A binder for this site on bacterial ribosome-binding factor A faces a mixed chemical problem. The largely helical surface sets greasy leucine, valine and phenylalanine side chains among histidines, glutamines and acids. Burying the first group is usually favorable, while burying the second carries a cost unless hydrogen bonds replace the displaced water.

Target: MSSFRPERIAREIQRMLSQPISDVAALHGGGMITLTDVKVSPDLTVAKLYVSVFGNSLGGERIITLLNEQAQHFRSLLAPLRLKVIPTVRFYLDSTLDSMERIEQLLKQREAGHSSEGSSSSSE

Starting nanobody: QVQLVESGGGLVQAGGSLRLSCAASGSSVSDYIIGWYRQAPGKQRELVAAIFVTGSTGYADSVKGRFTLSRDNAKNTVYLQMNSLKPEDTAVYYCNVWGGPKYWGQGTQVTVSS

Structure prediction before any mutation:
Amino acid sequence: MSSFRPERIAREIQRMLSQPISDVAALHGGGMITLTDVKVSPDLTVAKLYVSVFGNSLGGERIITLLNEQAQHFRSLLAPLRLKVIPTVRFYLDSTLDSMERIEQLLKQREAGHSSEGSSSSSE
Amino acid sequence: QVQLVESGGGLVQAGGSLRLSCAASGSSVSDYIIGWYRQAPGKQRELVAAIFVTGSTGYADSVKGRFTLSRDNAKNTVYLQMNSLKPEDTAVYYCNVWGGPKYWGQGTQVTVSS
Repeated sequence: MSSFRPERIAREIQRMLSQPISDVAALHGGGMITLTDVKVSPDLTVAKLYVSVFGNSLGGERIITLLNEQAQHFRSLLAPLRLKVIPTVRFYLDSTLDSMERIEQLLKQREAGHSSEGSSSSSE
Repeated sequence: QVQLVESGGGLVQAGGSLRLSCAASGSSVSDYIIGWYRQAPGKQRELVAAIFVTGSTGYADSVKGRFTLSRDNAKNTVYLQMNSLKPEDTAVYYCNVWGGPKYWGQGTQVTVSS
């Protein structure tokens, strides 16, 4: 019961927050900033967001610091989930080989046709 | 929760300046990342600039060096100072919560004549 529920919430958080996190690169250092994984605690009080950073002039540590400074903003975006308790949001750098493979899979899914216009057709 | 209203647009000659306002109510503007967007006739809405909760700012390449964001917490307002305006800056300008619901208001029209 609890494992099923945290994984669903993690998937929803990843869906909702992927684009606003990625858009940070356009205004801060360029390159690519990608939300690669979300893990929600069993009691649903904490969401850990793993972010991969490539080609960014500020560097991964600076981007993670910047994102964590905005944690309350990103948490506020989760209000539509209408959870009894909205998890706190914390960002971590993901620089493992597994994150590189995950980024390539996410890019392939977006380039497979359905992501070419759907996610940003209404401007942001 | 937070409500945002744009103002300050107008008609200006190329090379001129305007200051747009994004006035917030219902919540403190400093609790949110506020983005400015613009949409020219027949084009898609595009991101122009954003001010982060800590006050750090970012700009699209097309406006970098000409536009400056600031925030006045006492007035609960974000300002977009636009200098050295070009005809290409002609658009309706909108402010919105970064990554939030896309409830676009009426915006404020900026028209730059040559």

Structures and outcomes here are all computed, with each effect resting on a prediction about the interface rather than a measurement. Numbering is sequential along each chain, not by an antibody scheme. Every substitution is made in the binder's running best, initially the starting nanobody, and judged against it.

## Design 1

Q: With isoleucine 33 to threonine, would the binder be predicted to hold the target more firmly?

A: No, far less firmly. In CDR1, Ile33 rests against target Gln70, His73 and Phe74, and its backbone hydrogen-bonds to His73. With threonine, no reliable binding position emerges. A smaller, polar side chain probably covers this partly aromatic patch poorly.

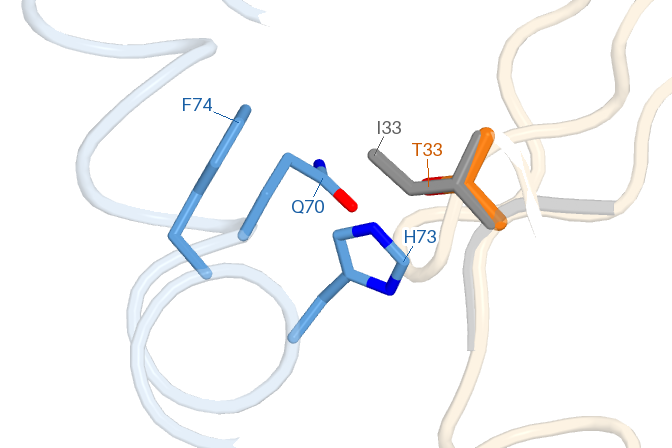
Isoleucine 33 to threonine, overlaid on the earlier pose, with the old side chain gray, the new orange, and target Gln70, His73 and Phe74 blue. In every panel, a dashed line is a polar contact in that particular model; the discussion ignores those that don't recur across predictions.

## Design 2

Q: Evaluate valine 53 to threonine with tryptophan 98 to leucine: better, worse or equivalent?

A: A better predicted binder, and the new running best. In CDR2, Thr53 keeps valine's packing and backbone hydrogen bond with target Gln70 and adds another hydrogen bond to it. In CDR3, Leu98 retains target Pro20, Val24 and the backbone bond to His73, but gives up Asp23, Leu27 and tryptophan's hydrogen bond to the Pro20 backbone. Binder Phe52 also loses target Leu66. The added bond or the smaller side chain could be responsible.

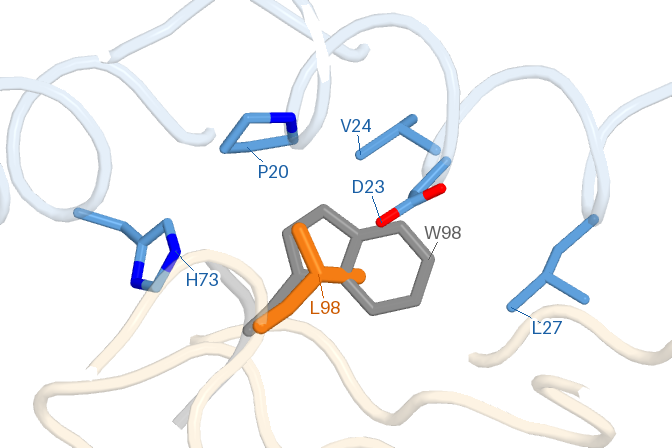
Tryptophan 98 to leucine, with target Pro20, Asp23, Val24, Leu27 and His73.

## Design 3

Q: How is binding affected by serine 28 to threonine with glycine 99 to serine?

A: Very negatively, in the prediction. Binder Ser28, in CDR1, has no consistent contact, while Gly99, in CDR3, grazes target Pro20 and Leu77. The variant cannot be placed confidently. Glycine's small size or backbone freedom may matter, though the pair leaves blame unassigned.

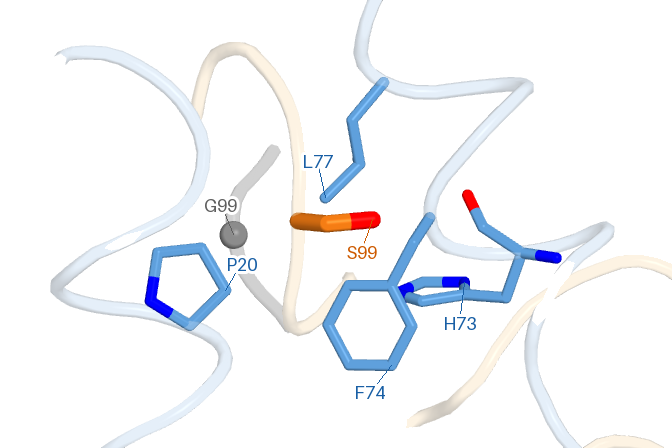
Glycine 99 to serine, overlaid on the earlier pose, near target Pro20, His73, Phe74 and Leu77.

## Design 4

Q: Would phenylalanine 52 to tryptophan give a firmer predicted hold?

A: No, a less firm one. Phe52, in CDR2, lies against target Val24, His28 and Gln70. Tryptophan keeps these, reaches Leu66 and Leu67, and hydrogen-bonds to His28. Those gains do not explain the decline, although the larger ring may fit awkwardly.

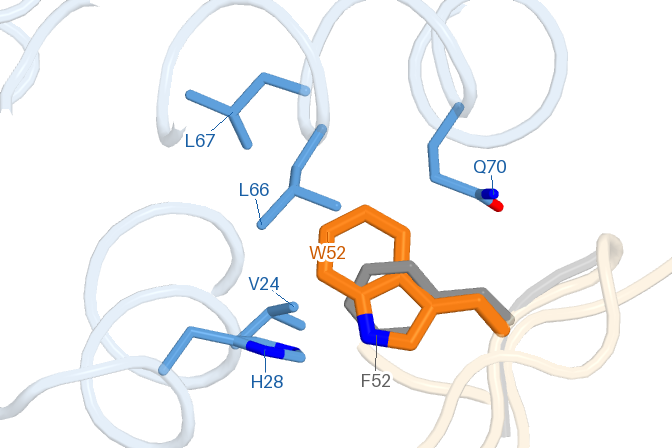
Phenylalanine 52 to tryptophan, among target Val24, His28, Leu66, Leu67 and Gln70.

## Design 5

Q: Is tyrosine 32 to methionine better, worse or equivalent?

A: Better, as modelled, so Met32 joins the running best. This CDR1 tyrosine only brushes target His73 and Ser76, and methionine brushes His73 alone. The contacts offer no explanation; perhaps a flexible side chain helps the neighboring binder Ile33 settle.

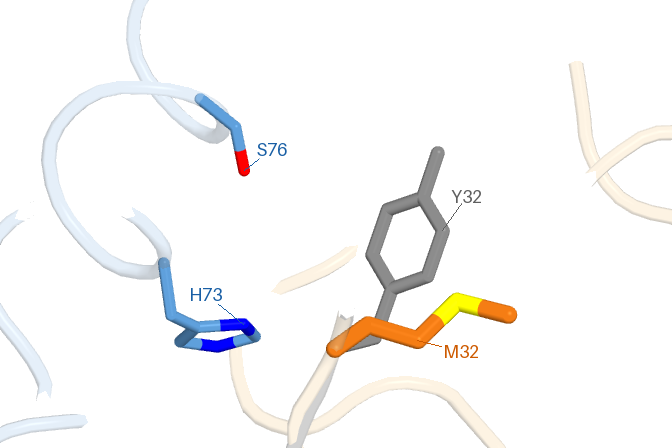
Tyrosine 32 to methionine, beside target His73 and Ser76.

## Design 6

Q: What do glycine 58 to aspartate and tyrosine 59 to tryptophan do to binding?

A: They weaken predicted binding greatly. In CDR2, Gly58 lightly meets target Leu27 and His28, and Tyr59 skims Ala26 and Leu27. Asp58 now presses on Leu27, Trp59 has no lasting contact, and binder Leu98 loses target Pro20. A charge against leucine is plausibly costly, but either substitution could contribute.

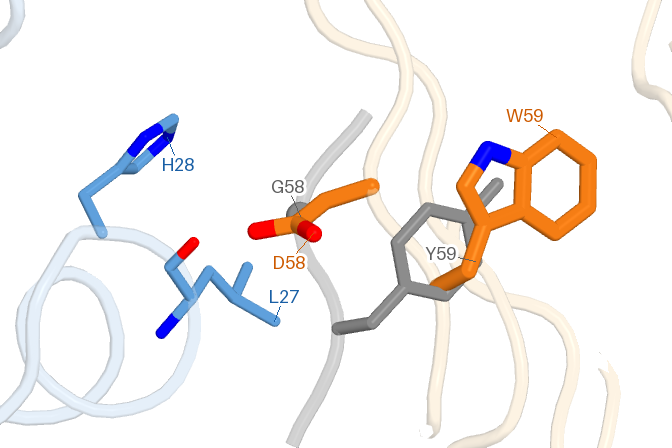
Glycine 58 to aspartate and tyrosine 59 to tryptophan, with target Leu27 and His28.

## Design 7

Q: Given alanine 50 to lysine and threonine 53 to leucine, is a tighter grip expected?

A: No, a much looser one. Ala50, in CDR2, sits just within reach of target Leu27, and Thr53 hydrogen-bonds to Gln70. The variant has no dependable pose. Lysine may force a long, charged side chain into a greasy space, and leucine lacks threonine's hydroxyl; their effects cannot be separated.

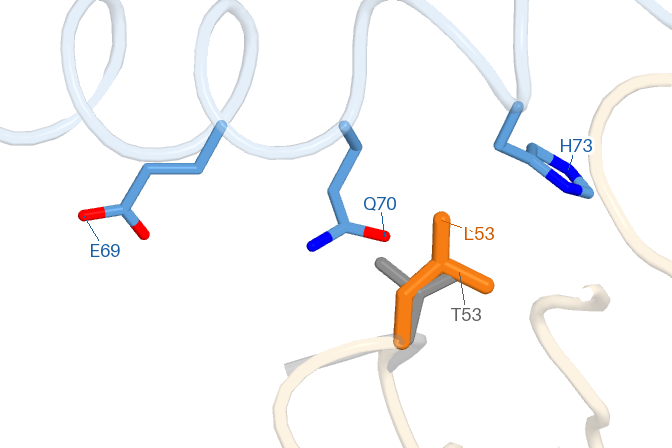
Threonine 53 to leucine, overlaid on the earlier pose, near target Glu69, Gln70 and His73.

## Design 8

Q: Evaluate phenylalanine 52 to leucine, threonine 53 to methionine and valine 97 to isoleucine together.

A: A better predicted binder, with all three carried forward. Leu52 keeps target His28 and Gln70 and adds Leu66. Met53 gives up the hydroxyl's bond to Gln70 but keeps the backbone bond and packing, and extends onto His73. Ile97, in CDR3, grazes target Leu77 as well as His73, and binder Leu98 regains target Asp23. Better nonpolar fit is a reasonable inference, though no single substitution can claim it.

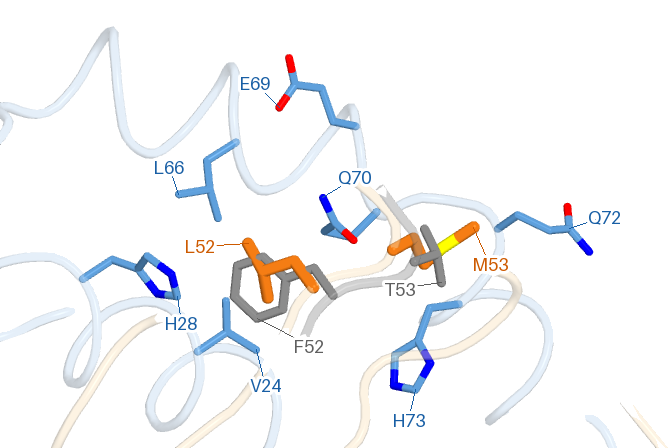
Phenylalanine 52 to leucine and threonine 53 to methionine, with target residues including His28, Leu66, Gln70 and His73.

## Design 9

Q: How does binding respond to threonine 54 to aspartate with glycine 99 to phenylalanine?

A: Very negatively, by prediction. Thr54, in CDR2, leans on target Glu69, and Gly99 lies by Pro20 and Leu77. No credible pose remains. Aspartate could repel Glu69, phenylalanine could overfill the space glycine leaves, or both.

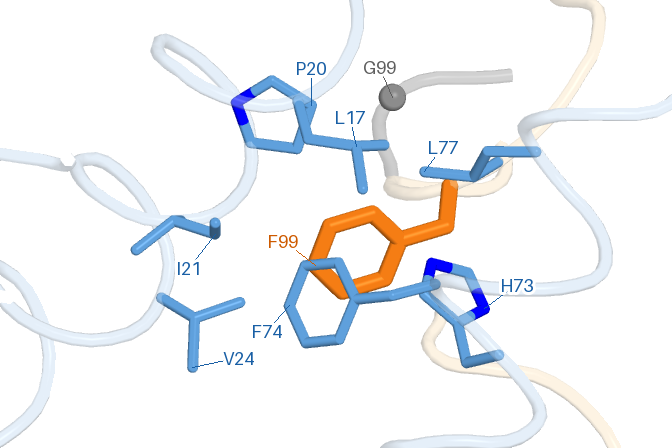
Glycine 99 to phenylalanine, overlaid on the earlier pose, among target residues including Pro20, Val24, Phe74 and Leu77.

## Design 10

Q: Would glycine 58 to serine make the modelled hold firmer?

A: No, much less firm. Where glycine only skims target Leu27 and His28, serine packs against both and hydrogen-bonds to His28. The contacts look favorable and do not account for the loss. Since this substitution stands alone, it suggests that the close approach or backbone shape here depends on glycine.

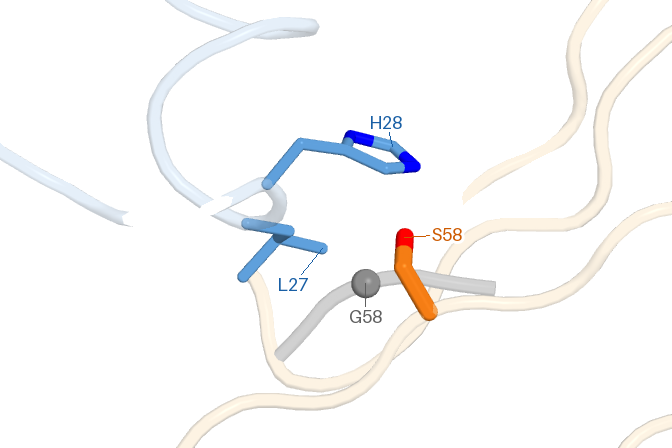
Glycine 58 to serine, against target Leu27 and His28.

## Design 11

Q: Taken together, are leucine 52 to serine, threonine 54 to serine and tyrosine 59 to methionine better, worse or equivalent?

A: Far worse in predicted binding. In the running best, Leu52 covers target His28, Leu66 and Gln70, Thr54 meets Glu69, and Tyr59 now shares a backbone-to-backbone hydrogen bond with Leu27. The variant sits differently: Ser52 meets the target's Met32, Ser54 bonds to target Ser22, and Met59 grazes target Phe54 and Gly55. Trimming the CDR2 side chains may remove what anchors the original pose.

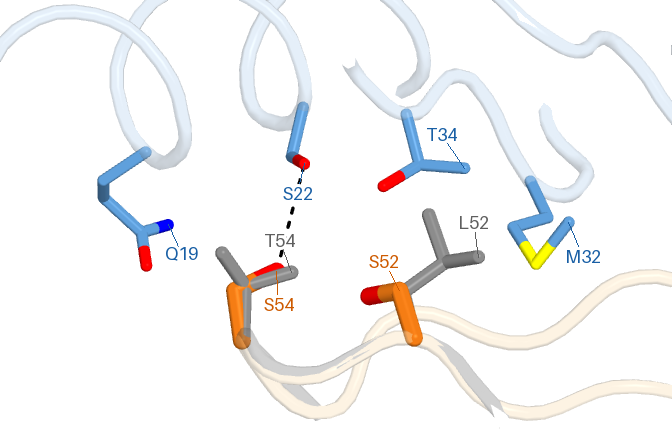
Leucine 52 to serine and threonine 54 to serine, with the old binder overlaid on the new pose, near target Gln19, Ser22, Met32 and Thr34.

## Design 12

Q: How is binding affected by threonine 54 to serine with leucine 98 to phenylalanine?

A: The predicted effect is strongly negative. Thr54 contacts target Glu69, while Leu98 fits against Pro20, Asp23 and Val24, with a backbone bond to His73. The variant's placement is uncertain. Serine loses a methyl group, and a rigid ring may suit position 98 less than leucine does. Size alone is a doubtful explanation, since the starting design accommodates tryptophan there.

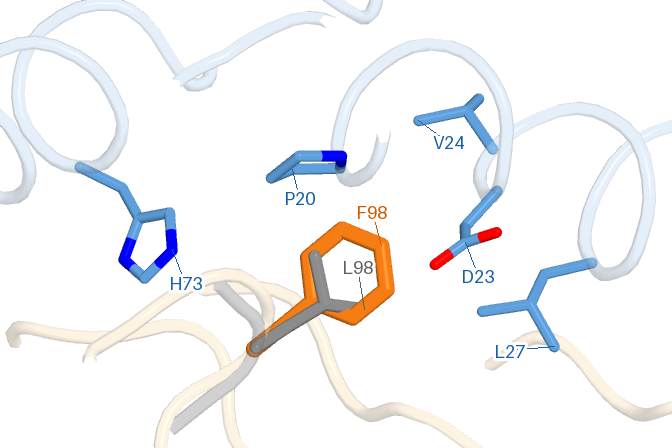
Leucine 98 to phenylalanine, with target Pro20, Asp23, Val24, Leu27 and His73.

## Design 13

Q: With leucine 52 to threonine, serine 56 to glutamate and threonine 57 to lysine, is a firmer hold predicted?

A: No, about as firm as before, and the running best stands. Of leucine's partners, Thr52 keeps only target Gln70. Glu56 picks up Leu66, where serine only brushed His28, and Lys57 loses threonine's backbone bond to His28. Meanwhile, binder Gly58 bonds to target His28 through its backbone, binder Ile33 reaches target Val24, and binder Thr54 trades target Glu69 for a hydrogen bond to Gln70. These CDR2 changes appear to balance out.

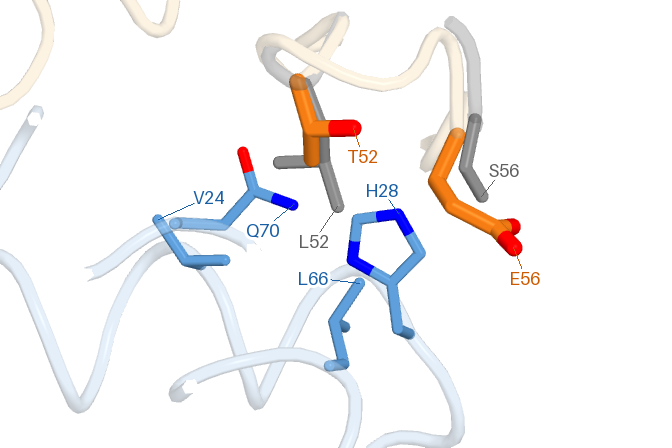
Leucine 52 to threonine and serine 56 to glutamate, with target Val24, His28, Leu66 and Gln70.

## Design 14

Q: Evaluate isoleucine 33 to proline with tyrosine 59 to phenylalanine.

A: A much worse predicted binder. Pro33 keeps only its packing on target His73, losing Gln70, Phe74 and the backbone hydrogen bond, which proline has no amide hydrogen to donate. Phe59 merely grazes target Leu27, without the backbone bond. Binder Met53 loses target His73, and binder Leu98 loses target Pro20 and Asp23. The interface seems to loosen broadly, with either substitution a possible cause.

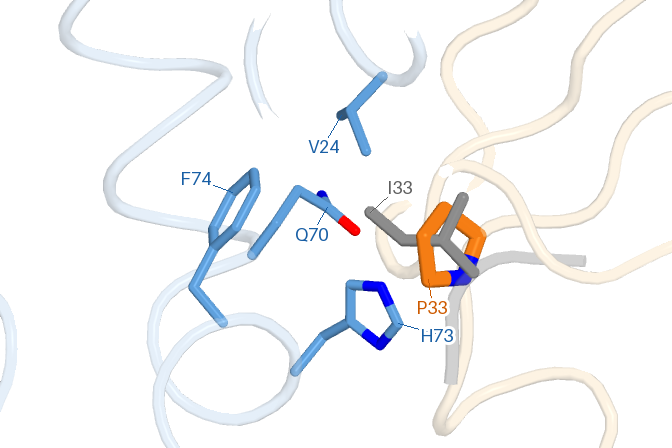
Isoleucine 33 to proline, beside target Val24, Gln70, His73 and Phe74.

## Design 15

Q: What happens to binding with methionine 32 to glutamine, methionine 53 to glutamine and tyrosine 59 to isoleucine?

A: It is predicted to fall sharply. Gln32 goes beyond methionine's light touch, packing on target His73 and hydrogen-bonding to it and Ser76. Gln53 retains methionine's contacts and adds a bond to the His73 backbone. Ile59, however, loses the backbone bond to target Leu27. That loss, or the cost of stripping water from two amides, may outweigh the new bonds.

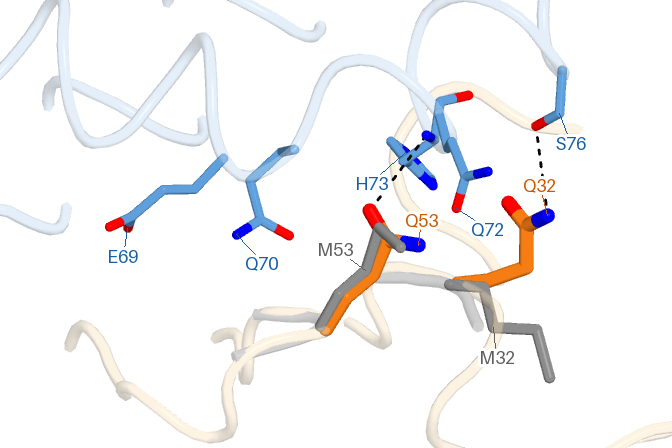
Methionine 53 to glutamine and methionine 32 to glutamine, with target Glu69, Gln70, Gln72, His73 and Ser76.

## Design 16

Q: Would glycine 99 to methionine tighten the predicted grip?

A: No, it loosens it greatly. Glycine's slight contact with target Pro20 and Leu77 gives way to a complex with no trustworthy pose. This substitution is isolated, and it agrees with the serine and phenylalanine designs: position 99 probably lacks room for a side chain or needs glycine's backbone angles.

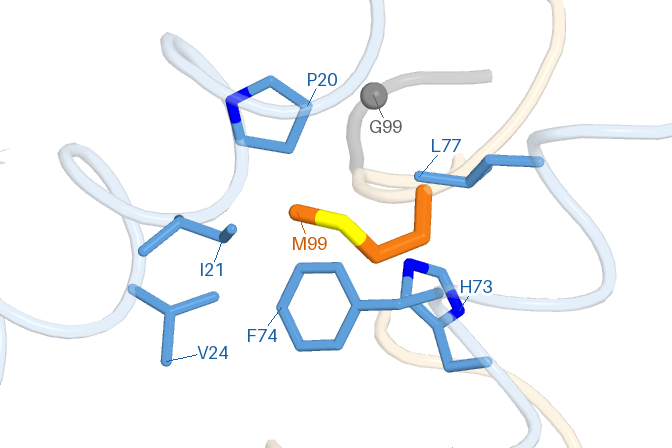
Glycine 99 to methionine, overlaid on the earlier pose, among target residues including Pro20, Val24, Phe74 and Leu77.

## Design 17

Q: Better, worse or equivalent: serine 56 to alanine, glycine 58 to alanine and tyrosine 59 to arginine?

A: Far worse, as computed. These CDR2 residues line target Leu27 and His28, with Tyr59 supplying the backbone bond to Leu27, and the variant finds no convincing position. Given the serine result at position 58, even alanine may be unwelcome there, though the other substitutions could share the blame.

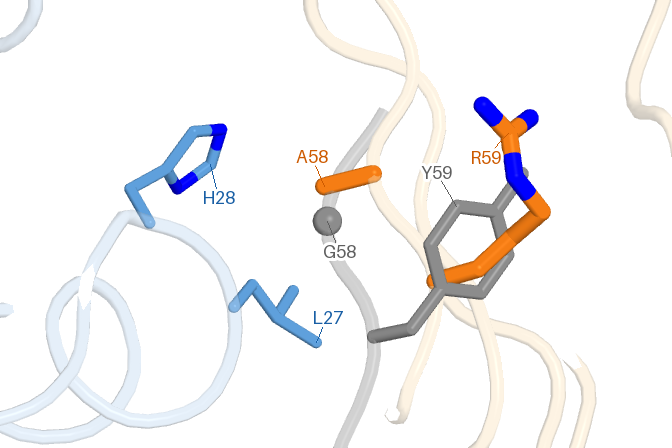
Glycine 58 to alanine and tyrosine 59 to arginine, with target Leu27 and His28.

## Design 18

Q: How is binding affected by leucine 52 to phenylalanine, threonine 54 to phenylalanine and serine 56 to threonine?

A: Negatively, in the prediction. Phe52 adds target Val24 to leucine's contacts, Phe54 stays on Glu69, and Thr56 reaches Leu66, where serine brushed His28. Yet binder Leu98 loses target Pro20 and Val24. Extra bulk in CDR2 may shift CDR3 off its patch.

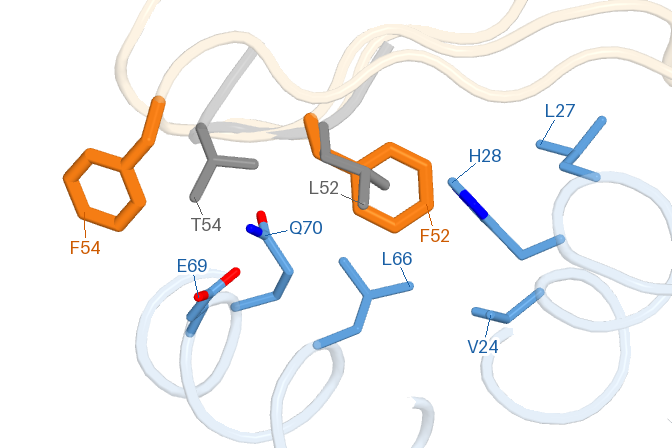
Leucine 52 to phenylalanine and threonine 54 to phenylalanine, with target Val24, Leu27, His28, Leu66, Glu69 and Gln70.

## What this target wants

Design 8 is the overall best, with a confidently modelled interface and far better predicted binding than the start. It carries Met32, Leu52, Met53, Ile97 and Leu98.

Final sequence: QVQLVESGGGLVQAGGSLRLSCAASGSSVSDMIIGWYRQAPGKQRELVAAILMTGSTGYADSVKGRFTLSRDNAKNTVYLQMNSLKPEDTAVYYCNILGGPKYWGQGTQVTVSS

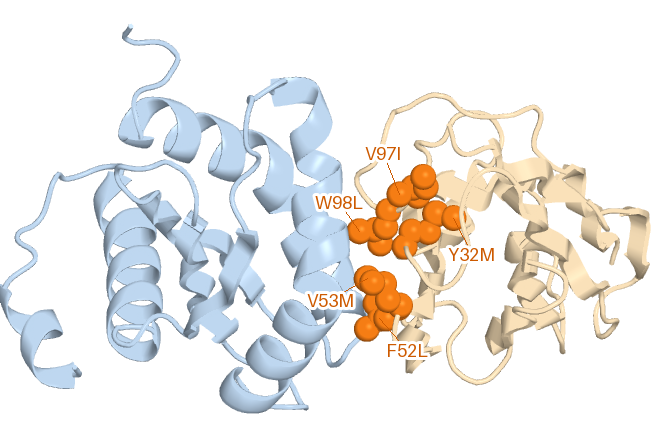
The final complex, with the target pale blue, the binder pale orange, and side chains that differ from the start as orange spheres.

The predictions favor a core of medium-sized nonpolar binder side chains: Ile33 on target Gln70, His73 and Phe74; Leu52 on target His28, Leu66 and Gln70; Met53 on target Gln70 and His73; and Leu98 on target Pro20, Asp23 and Val24. At the edges, framework Leu47 covers target Asp23 and Leu27, Thr54 meets target Glu69, and methionine is preferred to tyrosine at binder position 32.

They also favor preserving the backbone hydrogen bonds from binder positions 33 and 98 to target His73, 53 to Gln70, 57 to His28 and 59 to Leu27. Every design replacing Thr54 or Tyr59 fares worse, though always with other substitutions present.

Above all, the predictions argue against replacing binder Gly58 or Gly99, putting threonine at position 33, or enlarging position 52 to tryptophan. Extra side-chain hydrogen bonds are no guarantee of a gain on this surface, where the predictions seem to favor a close, uncrowded fit.